Researcher: The target is uracil phosphoribosyltransferase from the PVC group.

Target sequence: MTDTNPGGLVVFDHPLIRHKLTLIRDERTSHRLFRATLAQIAGLMVYEVTRSFETESFRVRTPLVETTGYRVRGTITVVPVLRAGSGMIDGILDIMPEARVGHLGMARDESTLEPKTYLSKLPKDLAAGPVILVDPMLATGGSASAAVRLLREAGATDLRMICLVAAPEGVARMRRDHPDLRIYAAALDERLNEKGYILPGLGDAGDRMYGTT

Starting minibinder: MKTLKEVTKEFLEDYDEDYEKQFNRYMKSGVFDSPEEFRKIYLSEMEEEYEHVLKRYFKRLKEQQ

Folding the sequences together gives this model.
Amino acid sequence: MTDTNPGGLVVFDHPLIRHKLTLIRDERTSHRLFRATLAQIAGLMVYEVTRSFETESFRVRTPLVETTGYRVRGTITVVPVLRAGSGMIDGILDIMPEARVGHLGMARDESTLEPKTYLSKLPKDLAAGPVILVDPMLATGGSASAAVRLLREAGATDLRMICLVAAPEGVARMRRDHPDLRIYAAALDERLNEKGYILPGLGDAGDRMYGTT
Amino acid sequence: MKTLKEVTKEFLEDYDEDYEKQFNRYMKSGVFDSPEEFRKIYLSEMEEEYEHVLKRYFKRLKEQQ
């Protein structure tokens, strides 16, 4: 992986991620295989995303001796955007079960067509550690931008976003709204269509997660 | 094309598997005031998700005419 813009978009270039993303894109992939593969990609991505996380030392005892161990400094919080982001949490929490999970209930305001938060369930001390916003799809950037704003207002200071596929339009919006946010994507796709779907994309992540295709 | 019965059965099976997992995660995270609050919100969101599943299903039936 080559990281030429650490304060902006980082696109993964790993053969295993390319392989698994293809399964995600394939319309014939069952919803259960879709969920499992989405979690696997999220786990692989979080391994790299946490490379810059600080650790602190502590004493740990092996069955043989006491030695110095390490743990990530602070308390990690993972926050899914919409329900589709919850599938990514499976893979992340499998690797980091000690991480906390926040919940943002968001819906589109039918009068303005902009995202509206109707529920916020977040840990009170978000500044105490890294915060990871997850969403499989960075399309227009509306929901992601609103989520970032809300998390920062709630005290998050060490924040980044993970997604599977991103459209240039959504990346551009996030760069305008949150220029200091690092975004990690498994792929940067070509564009949005007129309905706001990412092309080539993977379809509707919610439909793929629940087998309505 | 799956039948509505098959879609609903798979949705309910997925709901059962998901509920315990999310409950444990969110209770451990301490972000809900009570288990009852979590359950109420979770059920409301799953109900909304099922309505989207139904809308998609019938849209596809219309497209097959």

Modeller: Every structure and every effect on binding here is a computed prediction, not a measurement.

Researcher: The first round is F32P/E49Q. Binder Phe32, in a loop, rests against target His103 and Lys121, and binder Glu49, in helix 2, against target Tyr210. Should this variant bind worse than the start?

Modeller: Yes, it is predicted to bind far worse. No reliable complex emerges, so contacts cannot explain why. Proline may distort the loop, but neither edit is isolated.

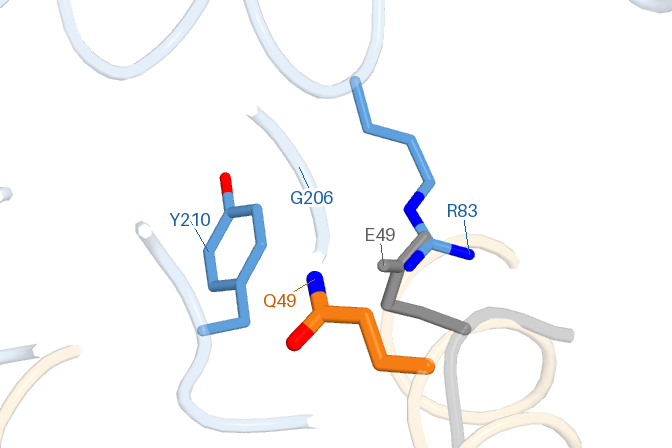
E49Q near target Arg83, Gly206 and Tyr210, with the old side chain gray, the new one orange and target residues blue. Throughout, dashed lines are the polar contacts of just the one model drawn; the text follows the consensus of the predictions, so the two can differ.

Researcher: In helix 1, binder Glu10 touches target His31, and binder Lys21 forms a salt bridge with target Asp90. Does E10S/K21E strengthen the hold?

Modeller: No, predicted binding gets much weaker, and the binder's placement is uncertain. Putting a negative charge beside target Asp90 plausibly turns attraction into repulsion.

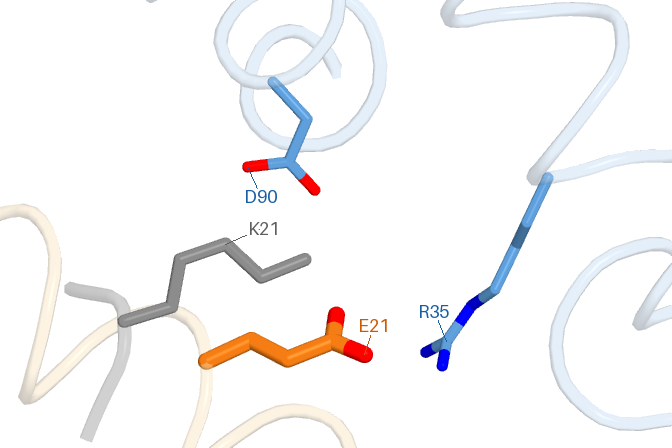
K21E with target Arg35 and Asp90.

Researcher: D18Y/E49H replaces binder Asp18, paired with target Arg83, and binder Glu49, against target Tyr210. What is the expected outcome?

Modeller: Binding is likely impaired relative to the start. There is no dependable pose, though removing acids near target Arg83 could cost electrostatic attraction.

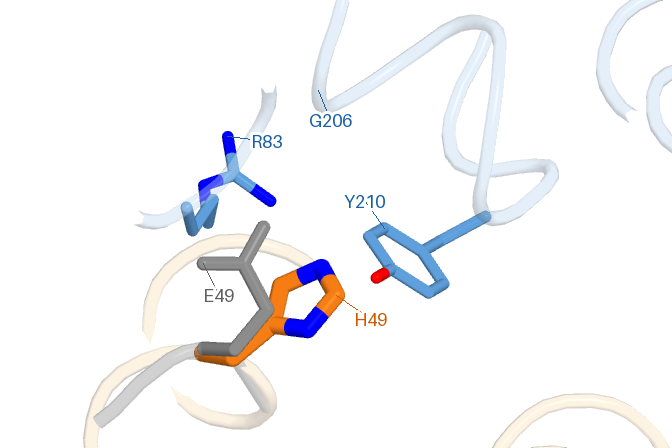
E49H with target Arg83, Gly206 and Tyr210.

Researcher: Binder Glu10 meets target His31, and binder Val53, in helix 2, meets target Thr212. How does E10I/V53I alter recognition?

Modeller: Predicted recognition improves, making this the incumbent. Both isoleucines keep the old partners and also reach target Tyr210, while binder Lys2 and Val7 engage the target's tail. Better burial of that tyrosine may explain the pair's gain.

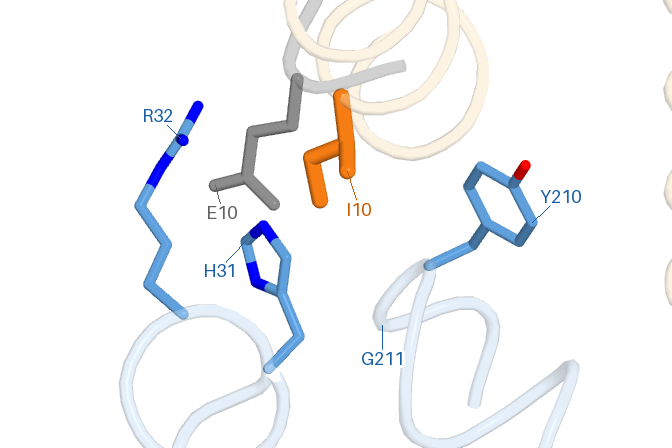
E10I with target His31, Arg32, Tyr210 and Gly211.

Researcher: In helix 1, binder Asp14 bridges to target Arg32 and Arg35 and touches Tyr210. Binder Arg25 pairs with target Asp90 and lies along Ile89 and Leu93. Should D14V/R25W bind worse than the incumbent?

Modeller: No, it is predicted to bind better, and both edits carry forward. Binder Val14 sits against target Arg35 and Tyr210. Binder Trp25 covers target Ser86, Ile89, Leu93 and Val101 and hydrogen-bonds to Asp90. Nonpolar packing seems to outweigh the lost salt bridges, though each edit's share is unknown.

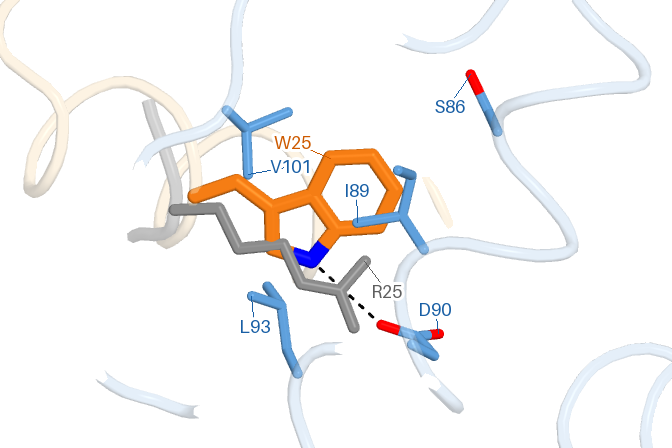
R25W with target Ser86, Ile89, Asp90, Leu93 and Val101.

Researcher: Binder Val7, in helix 1, touches target Thr212, and binder Glu37, in helix 2, pairs with target Lys121. Does V7A/E37Q tighten the grip?

Modeller: No, modelled binding weakens. Binder Ala7 has no lasting contact, and Gln37 only grazes target Lys121. Lost packing, lost charge pairing or both could be responsible.

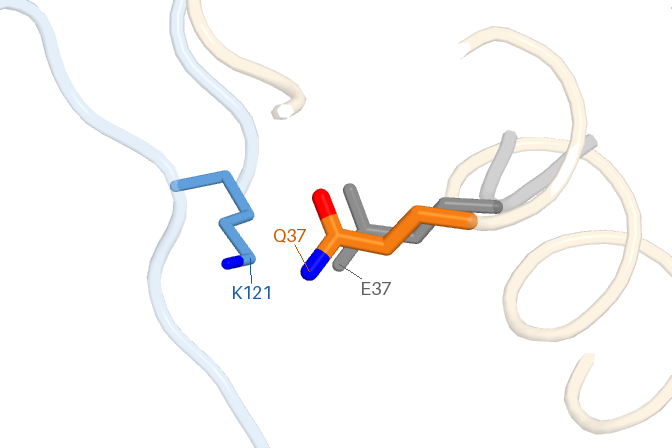
E37Q with target Lys121.

Researcher: In helix 1, binder Thr8 has no stable target partner, while Ile10 leans on target His31 and Tyr210. What is expected of T8N/I10N?

Modeller: Binding is likely improved, and this becomes the incumbent. Binder Asn8 still has no partner. Binder Asn10 keeps target His31 and hydrogen-bonds to the backbone of Gly211, while binder Lys2 shifts its hydrogen bond to target Thr213. These bonds may secure the target's tail, though an indirect effect of T8N is possible.

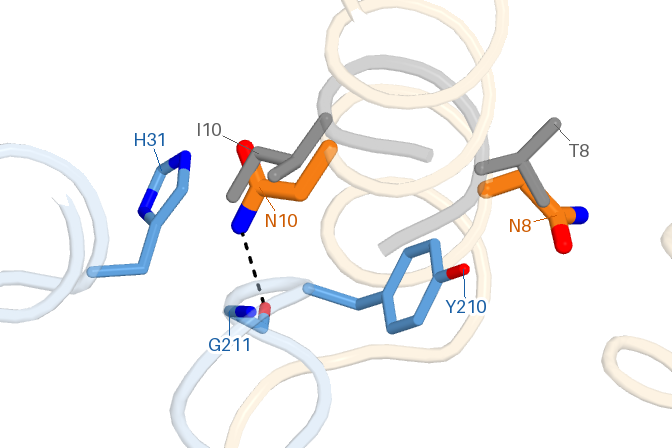
T8N/I10N with target His31, Tyr210 and Gly211.

Researcher: Binder Tyr19, in helix 1, makes no persistent contact, and Met46, in helix 2, rests on target Tyr210. How does Y19F/M46F change recognition?

Modeller: It worsens sharply in the prediction. Binder Phe19 stays unengaged, Phe46 merely brushes target Arg83, and contacts elsewhere loosen. A rigid ring may fit poorly where flexible methionine reaches the tyrosine.

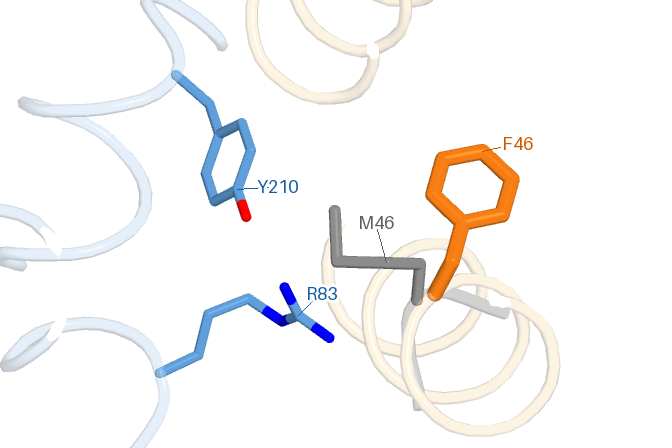
M46F with target Arg83 and Tyr210.

Researcher: In helix 2, binder Glu49 now touches target Arg83 and Tyr210, and binder Arg56 bridges to target Asp204 and Asp207. Should E49D/R56E bind worse than the incumbent?

Modeller: Yes, far worse binding is expected. Binder Asp49 forms a salt bridge with target Arg83 but leaves Tyr210, and binder Glu56 disengages. Repulsion from the target's aspartates probably contributes.

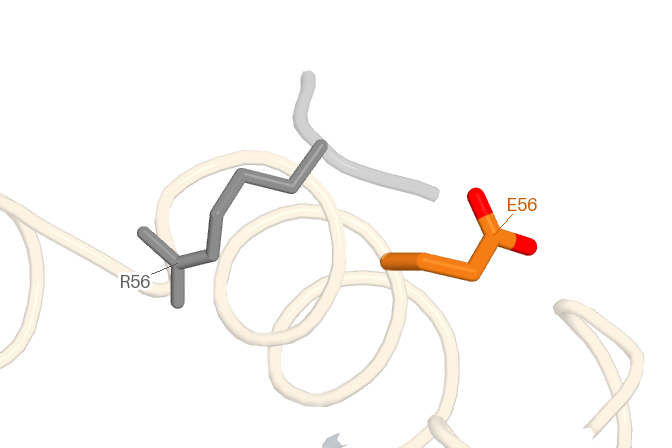
R56E, with the old binder laid onto the new pose.

Researcher: Binder Val31, in the loop, nestles against target Lys121, Leu122 and Pro123, and binder Met46 against target Tyr210. What is the outlook for V31D/M46W?

Modeller: Binding is likely impaired. Binder Asp31 keeps those neighbours, but Trp46 finds no stable partner, and binder Tyr26 loses its hydrogen bond to target His103. The cost may come from burying a charge, adding bulk or both.

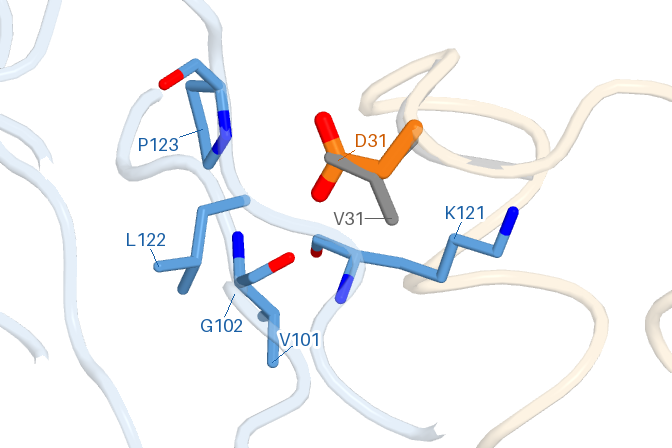
V31D with target Lys121, Leu122 and Pro123.

Researcher: V31P/E49P changes that same loop valine and the binder glutamate lying against target Arg83 and Tyr210. What happens to recognition?

Modeller: Computed recognition worsens greatly, with no trustworthy pose to inspect. Proline lacks a backbone hydrogen-bond donor, so it may disrupt helix 2, and it could also reshape the loop.

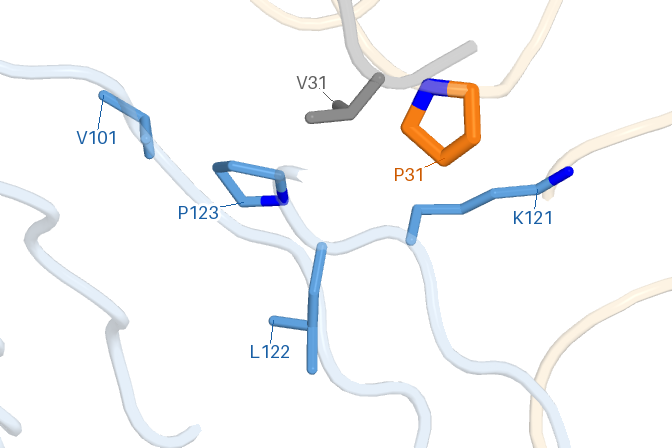
V31P laid onto the earlier design's pose, with target Val101, Lys121, Leu122 and Pro123.

Researcher: Binder Tyr26, in helix 1, lies along target Val101, Gly102 and His103, hydrogen-bonding to the histidine. Binder Phe32 covers target His103 and Lys121. Should Y26A/F32I bind worse?

Modeller: Yes, predicted binding is much worse. Binder Ala26 loses touch with the target, and Ile32 scarcely reaches target Lys121. These target strands appear to favor broad aromatic side chains, though the rings' contributions cannot be separated.

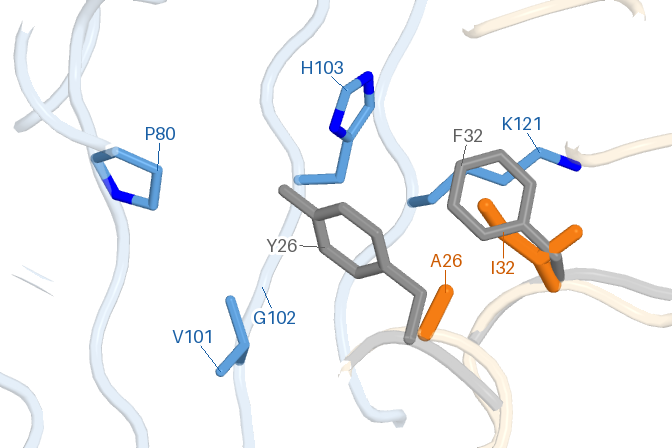
Y26A/F32I with target Pro80, Val101, Gly102, His103 and Lys121.

Researcher: Late in helix 2, binder Lys59 sits near the similarly charged target Lys195. Binder Arg60 pairs with target Asp207 and contacts Thr212 and Thr213. Does K59E/R60K strengthen binding?

Modeller: No, predicted binding stays roughly level, so the incumbent stands. Binder Glu59 finds no regular partner, and Lys60 keeps only the bridge to target Asp207. Relieved repulsion might offset the lost tail contacts, or neither may matter much.

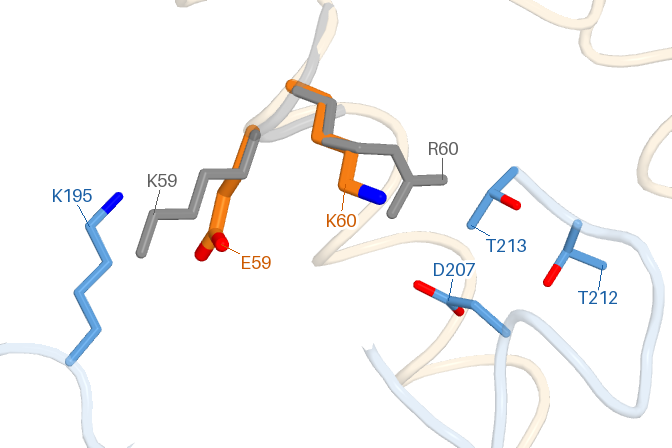
K59E/R60K with target Lys195, Asp207, Thr212 and Thr213.

Researcher: Binder Val31 touches target Lys121 through Pro123, and binder Glu37 pairs with that lysine. What should we expect from V31E/E37Y?

Modeller: Expected binding is weaker than the incumbent's. Binder Glu31 retains its neighbours, and Tyr37 rests on target Lys121 without a salt bridge. As with E37Q, losing that pairing may hurt. Binder Ile41 also slips off target Leu119.

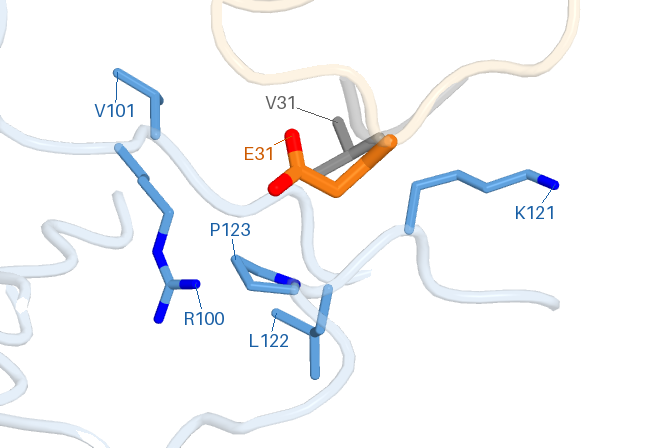
V31E with target Arg100, Val101, Lys121, Leu122 and Pro123.

Researcher: V31L/E45L changes the same valine and binder Glu45, in helix 2, which bridges to target Arg83 and hydrogen-bonds to His103 and Tyr118. How does recognition respond?

Modeller: Predicted recognition falls steeply. Binder Leu31 keeps the valine's contacts and adds target Gly102, but binder Leu45 retains only packing against target Tyr118. Losing the glutamate's polar network is a likely cause, though V31L may contribute.

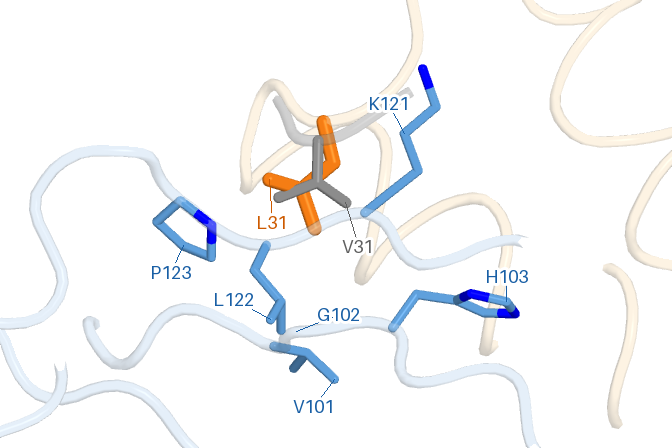
V31L with target Gly102, His103, Lys121, Leu122 and Pro123.

Researcher: Which design is best overall?

Modeller: The incumbent from round seven, carrying T8N/E10N/D14V/R25W/V53I. It is predicted to bind far better than the start, with a confidently modelled interface.

Final sequence: MKTLKEVNKNFLEVYDEDYEKQFNWYMKSGVFDSPEEFRKIYLSEMEEEYEHILKRYFKRLKEQQ

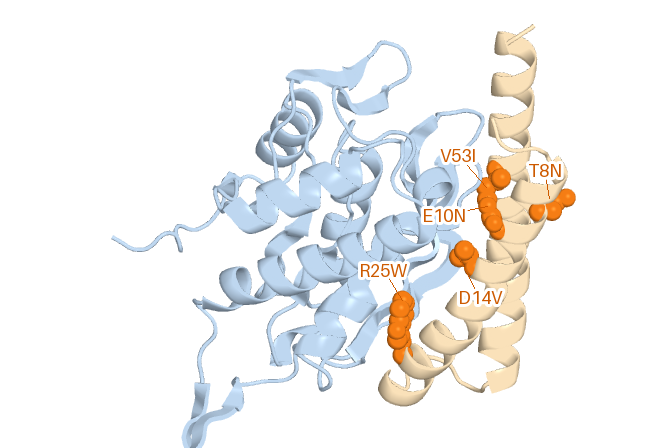
The whole final complex, with the target pale blue, the binder pale orange and side chains that differ from the start as orange spheres.

Researcher: What does this target want from a binder?

Modeller: Since the edits come in pairs, individual preferences are inferences. The predictions favor aromatics at binder positions 25, 26 and 32, covering the target from Ile89 and Leu93 to His103, with compact valine at binder position 31. Around target Tyr210 and the tail, they favor nonpolar binder Val7, Val14, Met46 and Ile53, plus Asn10 for hydrogen bonding to the target backbone.

They also favor matched charges: binder Lys21 with target Asp90, binder Glu37 with target Lys121, binder Glu45 and Glu49 near target Arg83, and binder Arg56 with target Asp204 and Asp207. On the binder, they argue against reversing or removing those charges, shrinking the aromatics, placing a ring at position 46, or putting proline in the loop or helix 2.